# Minibinder design review: a Paenibacillus acyl carrier-related protein

The target was the peptide maturation system acyl carrier-related protein from Paenibacillus.

Target sequence: MDLDQVREEINEIVFDVMGMDKNKLKDENYFYEDLLGEAMQFSPRDLLVLFVHIEERLQIQIPEADILNGCFNSLDRIHSTVCRIIQEKRIKELV

Starting minibinder: PSVEEEFEEEFREAIEENRDELEPLIKEGKINEVLAFLIRFLKRRNPEVLEELAELPDSARRRA

All structures, and whether each change helped or hurt binding, were predicted by computation and never checked by experiment.

## Helices 1 and 3, against target R45 and E56

The first mutant combined F11W with R62V and was predicted to strengthen binding. On binder helix 1, F11 had rested against target R45 and L48. The larger tryptophan kept both and also reached target P44. Position 62, on helix 3, made no lasting contact as either residue, so the wider ring was the likelier source of the gain, though it was not tested alone. This mutant became the parent.

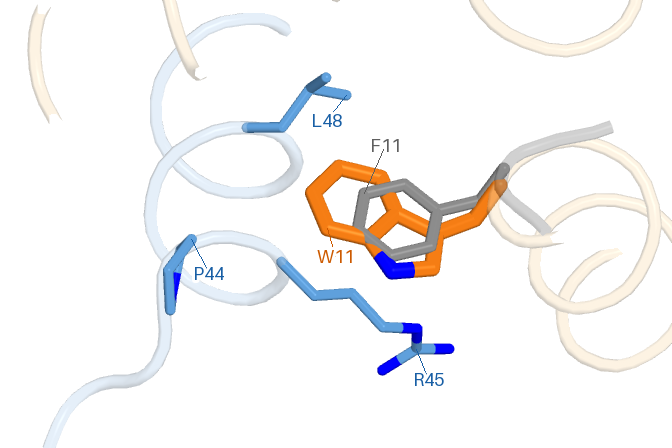
F11W beside target P44, R45 and L48, with the old side chain in gray, the new one in orange and target residues in blue. Throughout, dashed lines are the polar contacts of just the one model drawn; the text goes by what most predictions agree on, which may be fewer bonds.

E55R and S59A followed on helix 3, and their predicted effect was positive. Neither position had engaged the target steadily before. Reversing the charge at 55 gave a salt bridge to target E56, while A59 settled against target D16, and binder L53 lost its contact with target V49. An arginine suits an acidic neighbour and alanine favors a helix, so either could have helped. Both were carried forward.

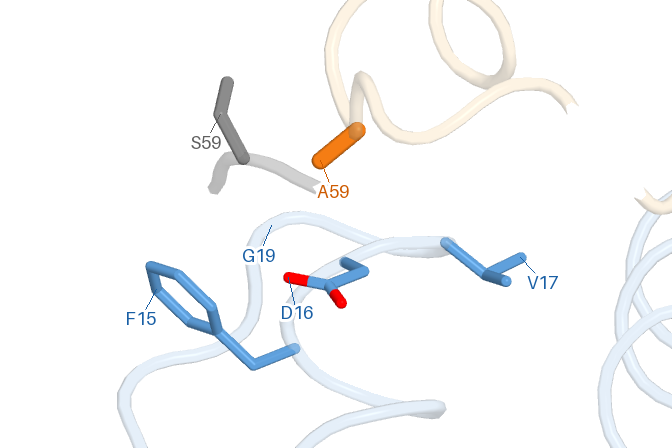
S59A near target F15, D16, V17 and G19, with the old binder superimposed on the new pose.

With I31V, A54L and R61N, the modelled interaction got much weaker. V31 on helix 2 still met target L36 and P44, and position 61 had no stable contact before or after. A54 had sat against target V52 and E56, with a backbone hydrogen bond to H53. Leucine leaned on all three but lacked that bond, and the bridge from binder R55 to target E56 disappeared. The extra bulk may have crowded a close approach of helix 3. The parent was kept.

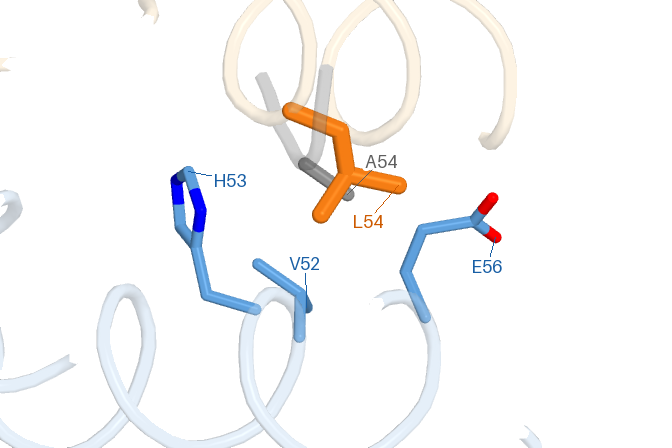
A54L with target V52, H53 and E56.

## Side chains around target L48

A mutant carrying W11F, L38I and I39V ranked far worse and was dropped. Returning to phenylalanine gave up target P44. On helix 2, the shorter V39 held target F51 but no longer reached L48, which residue 38 only grazed in either form. Binder L53 and R55 also lost their hold on target V52 and E56, respectively. Shrinking two hydrophobic side chains at once probably left the interface underfilled.

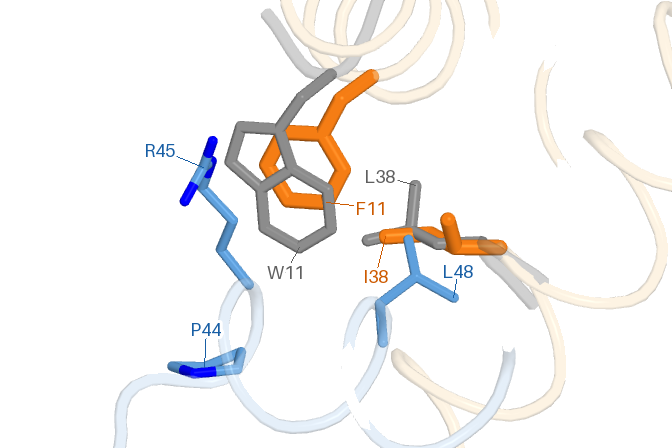
W11F and L38I with target P44, R45 and L48.

Together, E8S, W11Y and E52A were predicted to be helpful. On helix 1, E8 had lain along target R45 in a salt bridge, which serine replaced with a hydrogen bond. Y11 gave up target P44 but kept R45 and L48, and added a hydrogen bond to the R45 backbone. Binder L42 gained contact with target L48, binder A36 lost target I67, and position 52 stayed off the interface. Tyrosine plausibly suited this site by offering both a ring for packing and a hydroxyl for bonding. All three substitutions passed into the new parent.

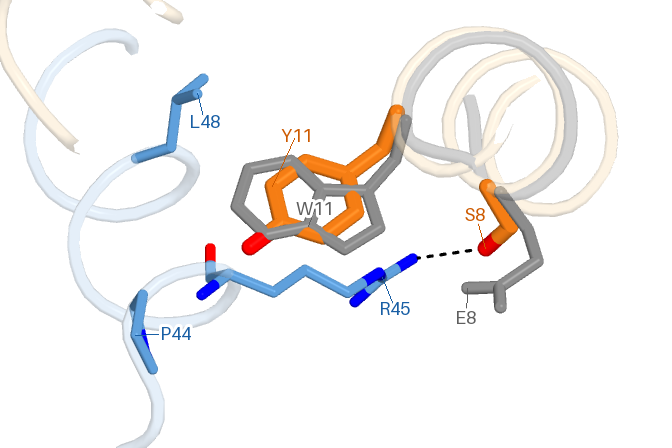
W11Y and E8S beside target P44, R45 and L48.

L35F and L42A, both on helix 2, were predicted to weaken binding greatly. L35 had occupied a hydrophobic pocket formed by target L47, L48, I67 and F72. Phenylalanine met the same residues, whereas A42 fell short of target L48. Binder Y11 came away from target R45, and binder N32 lost its hydrogen bond to target N73, although binder A54 gained packing against target H53. The bulkier ring, the gap at 42 or both may have shifted the binder. Neither substitution was kept.

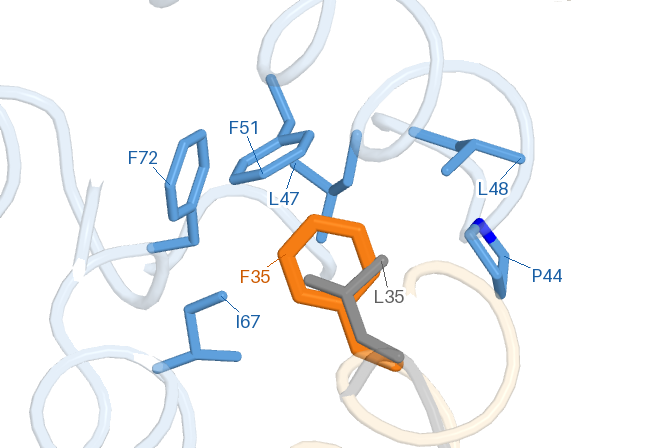
L35F among target P44, L47, L48, F51, I67 and F72.

## The regions around target N73 and H53

The combination of N32V, L53K and L56V ranked far worse, leaving the parent in place. No reliable bound structure emerged, so the new contacts were unknown. In the parent, N32 had touched target L68 and hydrogen-bonded to N73, L53 had covered target V52, and L56 had only brushed target H53. Valine has no side-chain group for hydrogen bonding, and lysine brings charge to a nonpolar contact, so either N32V or L53K could have been costly.

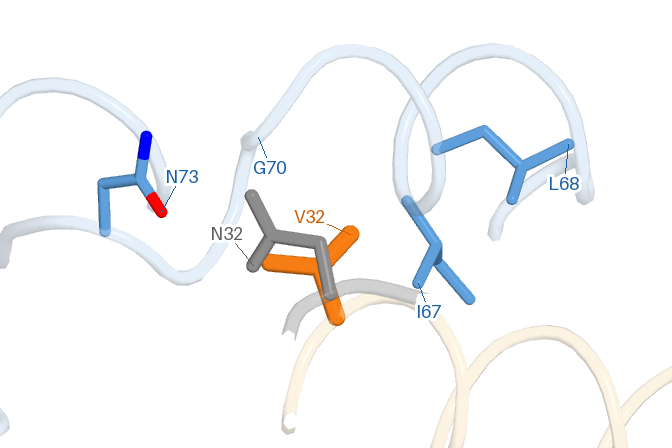
N32V with target I67, L68, G70 and N73.

L56M, P57E and R61L were predicted to be harmless, ranking about level with the parent. Methionine skimmed target H53 just as leucine had, position 57 stayed uninvolved, and L61 lost only a marginal touch on target D16. Elsewhere, binder E4 gained a salt bridge to target R45 while binder L42 left target L48. This stretch of helix 3 appeared to contribute little, and the parent was retained.

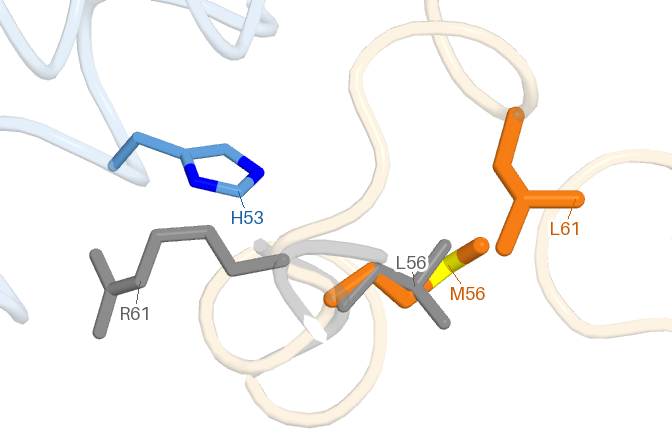
R61L and L56M with target H53, the old binder overlaid on the new pose.

## The target helix from P44 to H53

Pairing Y11W with N46H had a negative predicted effect, and the pair was set aside. Tryptophan recovered target P44 but gave up the hydrogen bond to the target R45 backbone. Binder position 46, in a loop, had no steady contact either way. This suggested that tyrosine's bond was worth more than tryptophan's added surface, though an effect on the loop could not be excluded.

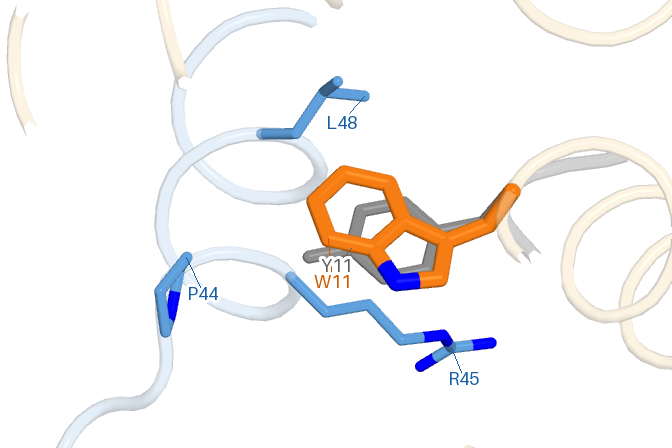
Y11W against target P44, R45 and L48.

The modelled interaction became much weaker with S2T, L53A and A64Q, none of which was adopted. A53 retained both the contact with target V52 and the backbone hydrogen bond to target H53. At the binder's ends, T2 stayed clear of the target and Q64 just grazed target M18. The contacts did not explain so large a loss, although alanine would bury less surface than leucine.

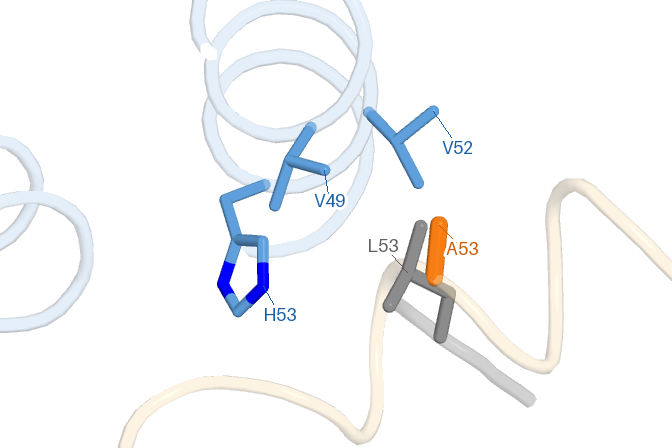
L53A with target V49, V52 and H53.

F7L with L56D was predicted to be very harmful and was discarded. The F7 ring on helix 1 had spanned target R45, L48 and V49, whereas leucine scarcely reached V49. D56 stayed at the fringe of target H53. Binder Y11 lost its hydrogen bond, and binder I39 and L53 slipped off target L48 and V52, respectively. The ring may have helped seat the wider interface, though the new charge at 56 could also have mattered.

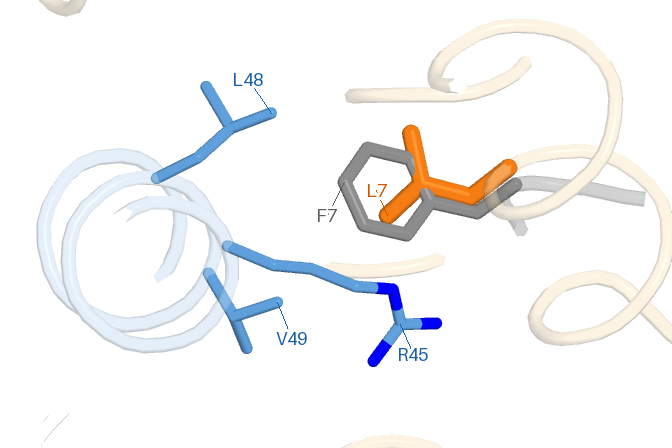
F7L beside target R45, L48 and V49.

A mutant with L35F, L42V and P57R ranked far below the parent and went no further. It could not be placed on the target with confidence. P57 had made no steady contact, while L35 had filled the pocket and L42 had lain against target L48. As before, phenylalanine at 35 came with a smaller residue at 42, so their effects could not be separated.

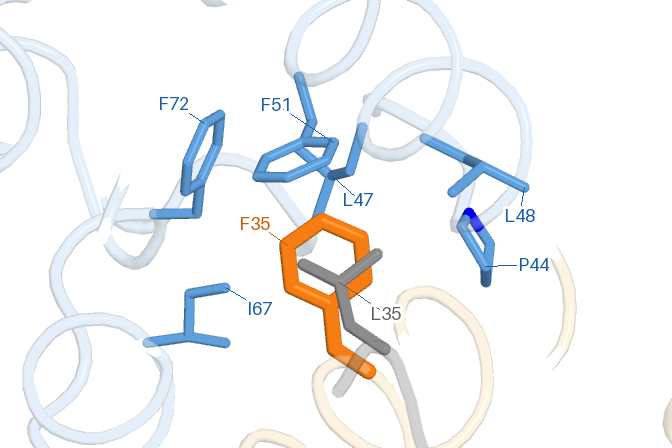
L35F with target L47, L48, I67 and F72.

Combining L53A with L56D was predicted to weaken binding, so the parent stood. Alanine kept the backbone bond to target H53, which needs no side chain, but lost target V52. D56 remained marginal. The binder's Y11 hydrogen bond and its L42 contact with target L48 also went, consistent with a looser fit.

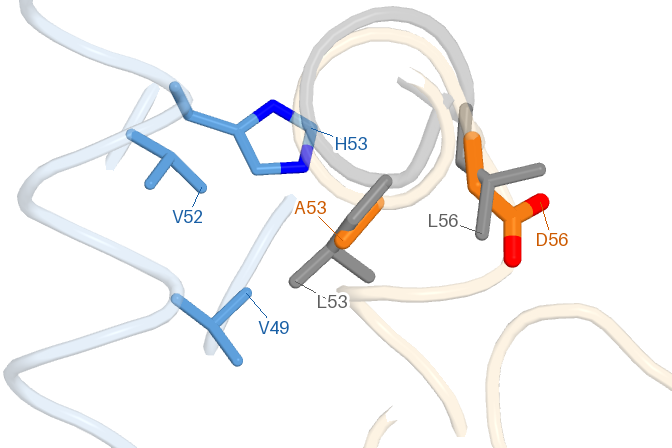
L53A and L56D near target V49, V52 and H53.

For E10A with L53A, the predicted effect was strongly negative, and neither was kept. Position 10 on helix 1 had no lasting target contact. A53 again held its backbone bond while losing target V52, and binder L42 again left target L48. Every mutant containing L53A had ranked worse despite different partners, which pointed to a need for leucine's bulk.

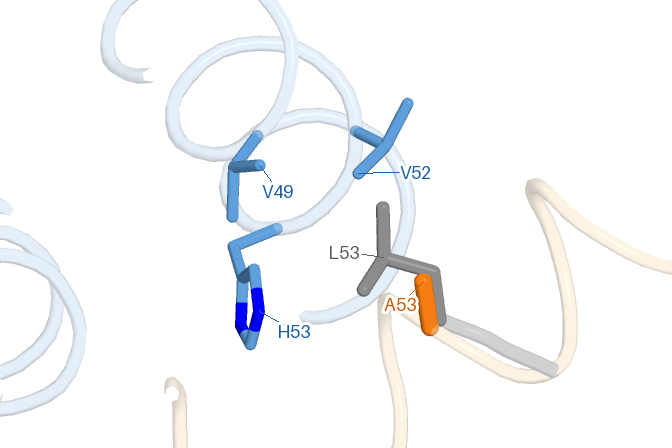
L53A beside target V49, V52 and H53.

S2T, F7L and Y11W together ranked far worse and were not carried on. T2 remained away from the interface, and L7 held none of the phenylalanine's contacts. W11 traded the hydrogen bond for target P44, and binder L42 lost target L48. A larger ring at 11 apparently could not make up for removing the ring at 7.

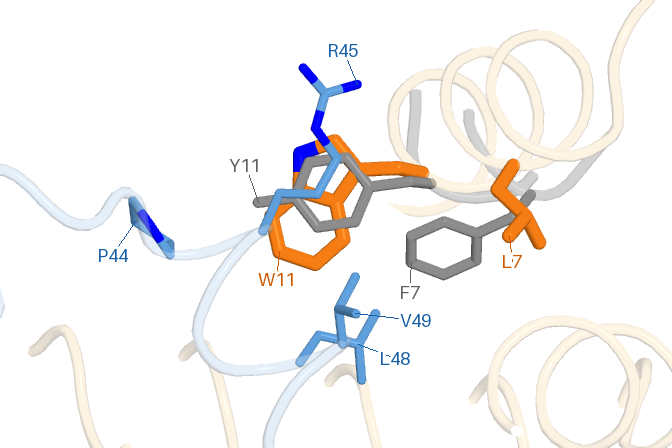
Y11W and F7L with target P44, R45, L48 and V49.

When Y11W was joined by L38I, the modelled interaction got weaker. I38 now pressed against target L48, which leucine had only skimmed, but binder L42 lost that same residue. W11 once more lacked the bond to the target R45 backbone, supporting the inferred preference for tyrosine. The parent was unchanged.

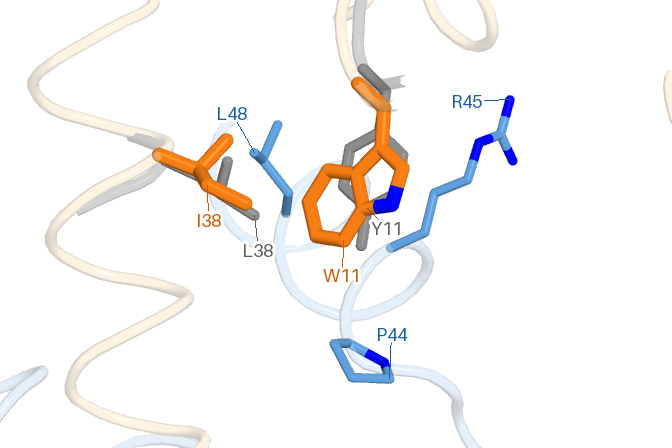
Y11W and L38I near target P44, R45 and L48.

## The pocket at target F72 and the patch at V49

L35V and L50I were predicted to be harmful and were left out. Valine touched target P44 and L47 but no longer reached L48, I67 or F72. On helix 3, I50 kept only a trace of leucine's contact with target V52. Binder A36 regained target I67, while binder A54 lost its backbone bond to target H53. Both new side chains branch close to the backbone and probably lacked leucine's reach.

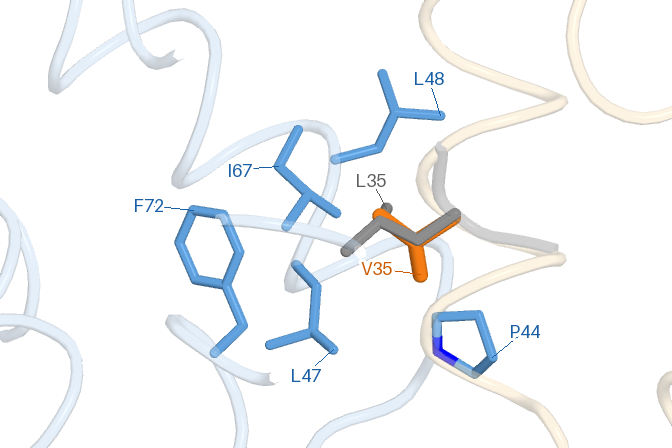
L35V among target P44, L47, L48, I67 and F72.

The mutant bearing F7D and L56F ranked far worse, and the parent remained. Neither new residue made steady contact. Aspartate formed no salt bridge with target R45, and binder S8 and Y11 both lost their hydrogen bonds to that arginine. Binder L53 picked up target L48 as binder L42 lost it. Despite the nearby positive charge, position 7 seemed to need a broad nonpolar surface.

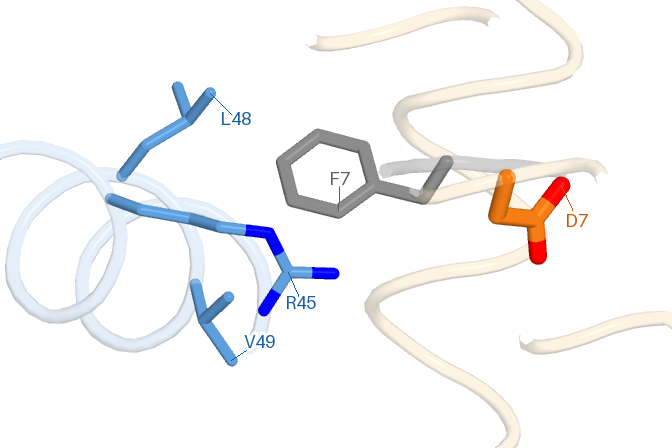
F7D with target R45, L48 and V49.

L35E with R40K was predicted to weaken binding sharply and was not retained. The mutant had no dependable bound arrangement to inspect. In the parent, L35 had sat in the hydrophobic pocket and R40 had formed a salt bridge with target E64. Lysine preserves the positive charge, so the cost of burying glutamate was the more likely cause.

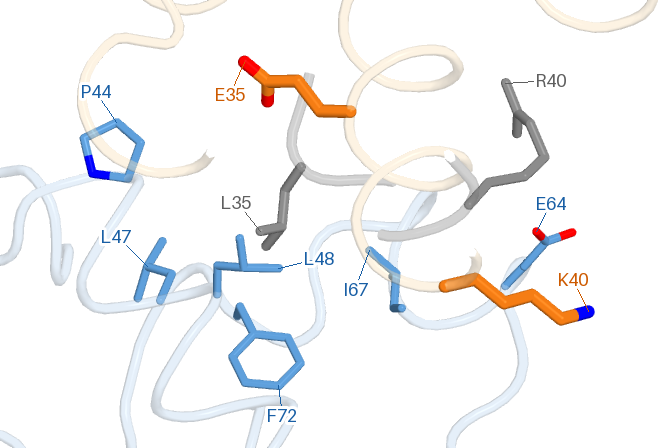
L35E and R40K with target L47, L48, E64, I67 and F72.

## The whole interface

The best design was the parent established by E8S, W11Y and E52A. It ranked far better than the start, had a confidently predicted interface, and differed from the start by E8S, F11Y, E52A, E55R, S59A and R62V.

Best sequence: PSVEEEFSEEYREAIEENRDELEPLIKEGKINEVLAFLIRFLKRRNPEVLEALARLPDAARVRA

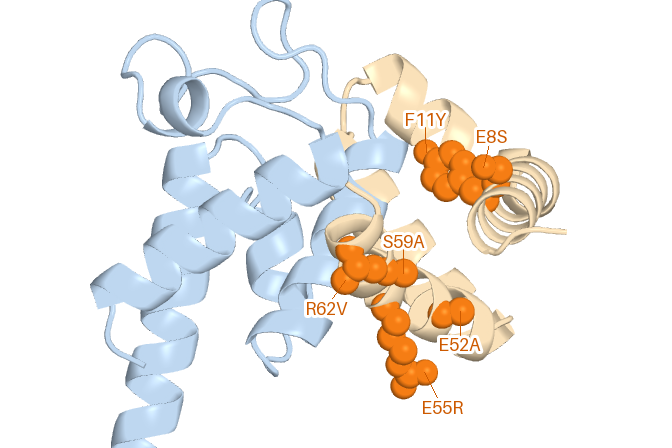
The final complex, with the target in pale blue, the binder in pale orange and side chains that differ from the start as orange spheres.

The predictions favored a binder that covered the target's hydrophobic surface around L48 with closely fitted side chains. Since substitutions always came in groups, the preferences at single positions were inferences. On helix 1, the favored residues were phenylalanine at 7, across target R45, L48 and V49, and tyrosine at 11, which both packed and bonded to the target R45 backbone. Serine at 8 sufficed as a polar partner for that arginine.

On helix 2, the predictions favored leucine at 35 in the pocket of target L47, L48, I67 and F72, with I39 and L42 closing over target L48. Polar contacts surrounded this core, joining binder N32, R40 and K43 to target N73, E64 and E55, respectively. On helix 3, they favored leucines at 50 and 53 over target V52 and a small alanine at 54, with backbone bonds to target H53. Binder R55 and A59 arrived with a gain, but their contacts did not persist in the final model.

The changes to avoid, as predicted, were losing the ring at binder position 7, placing charge at 7, 35 or 53, shortening 35, 39, 42 or 53, and enlarging 35 or 54. Binder positions 56, 57 and 61 appeared more forgiving, having changed together with no predicted gain or loss.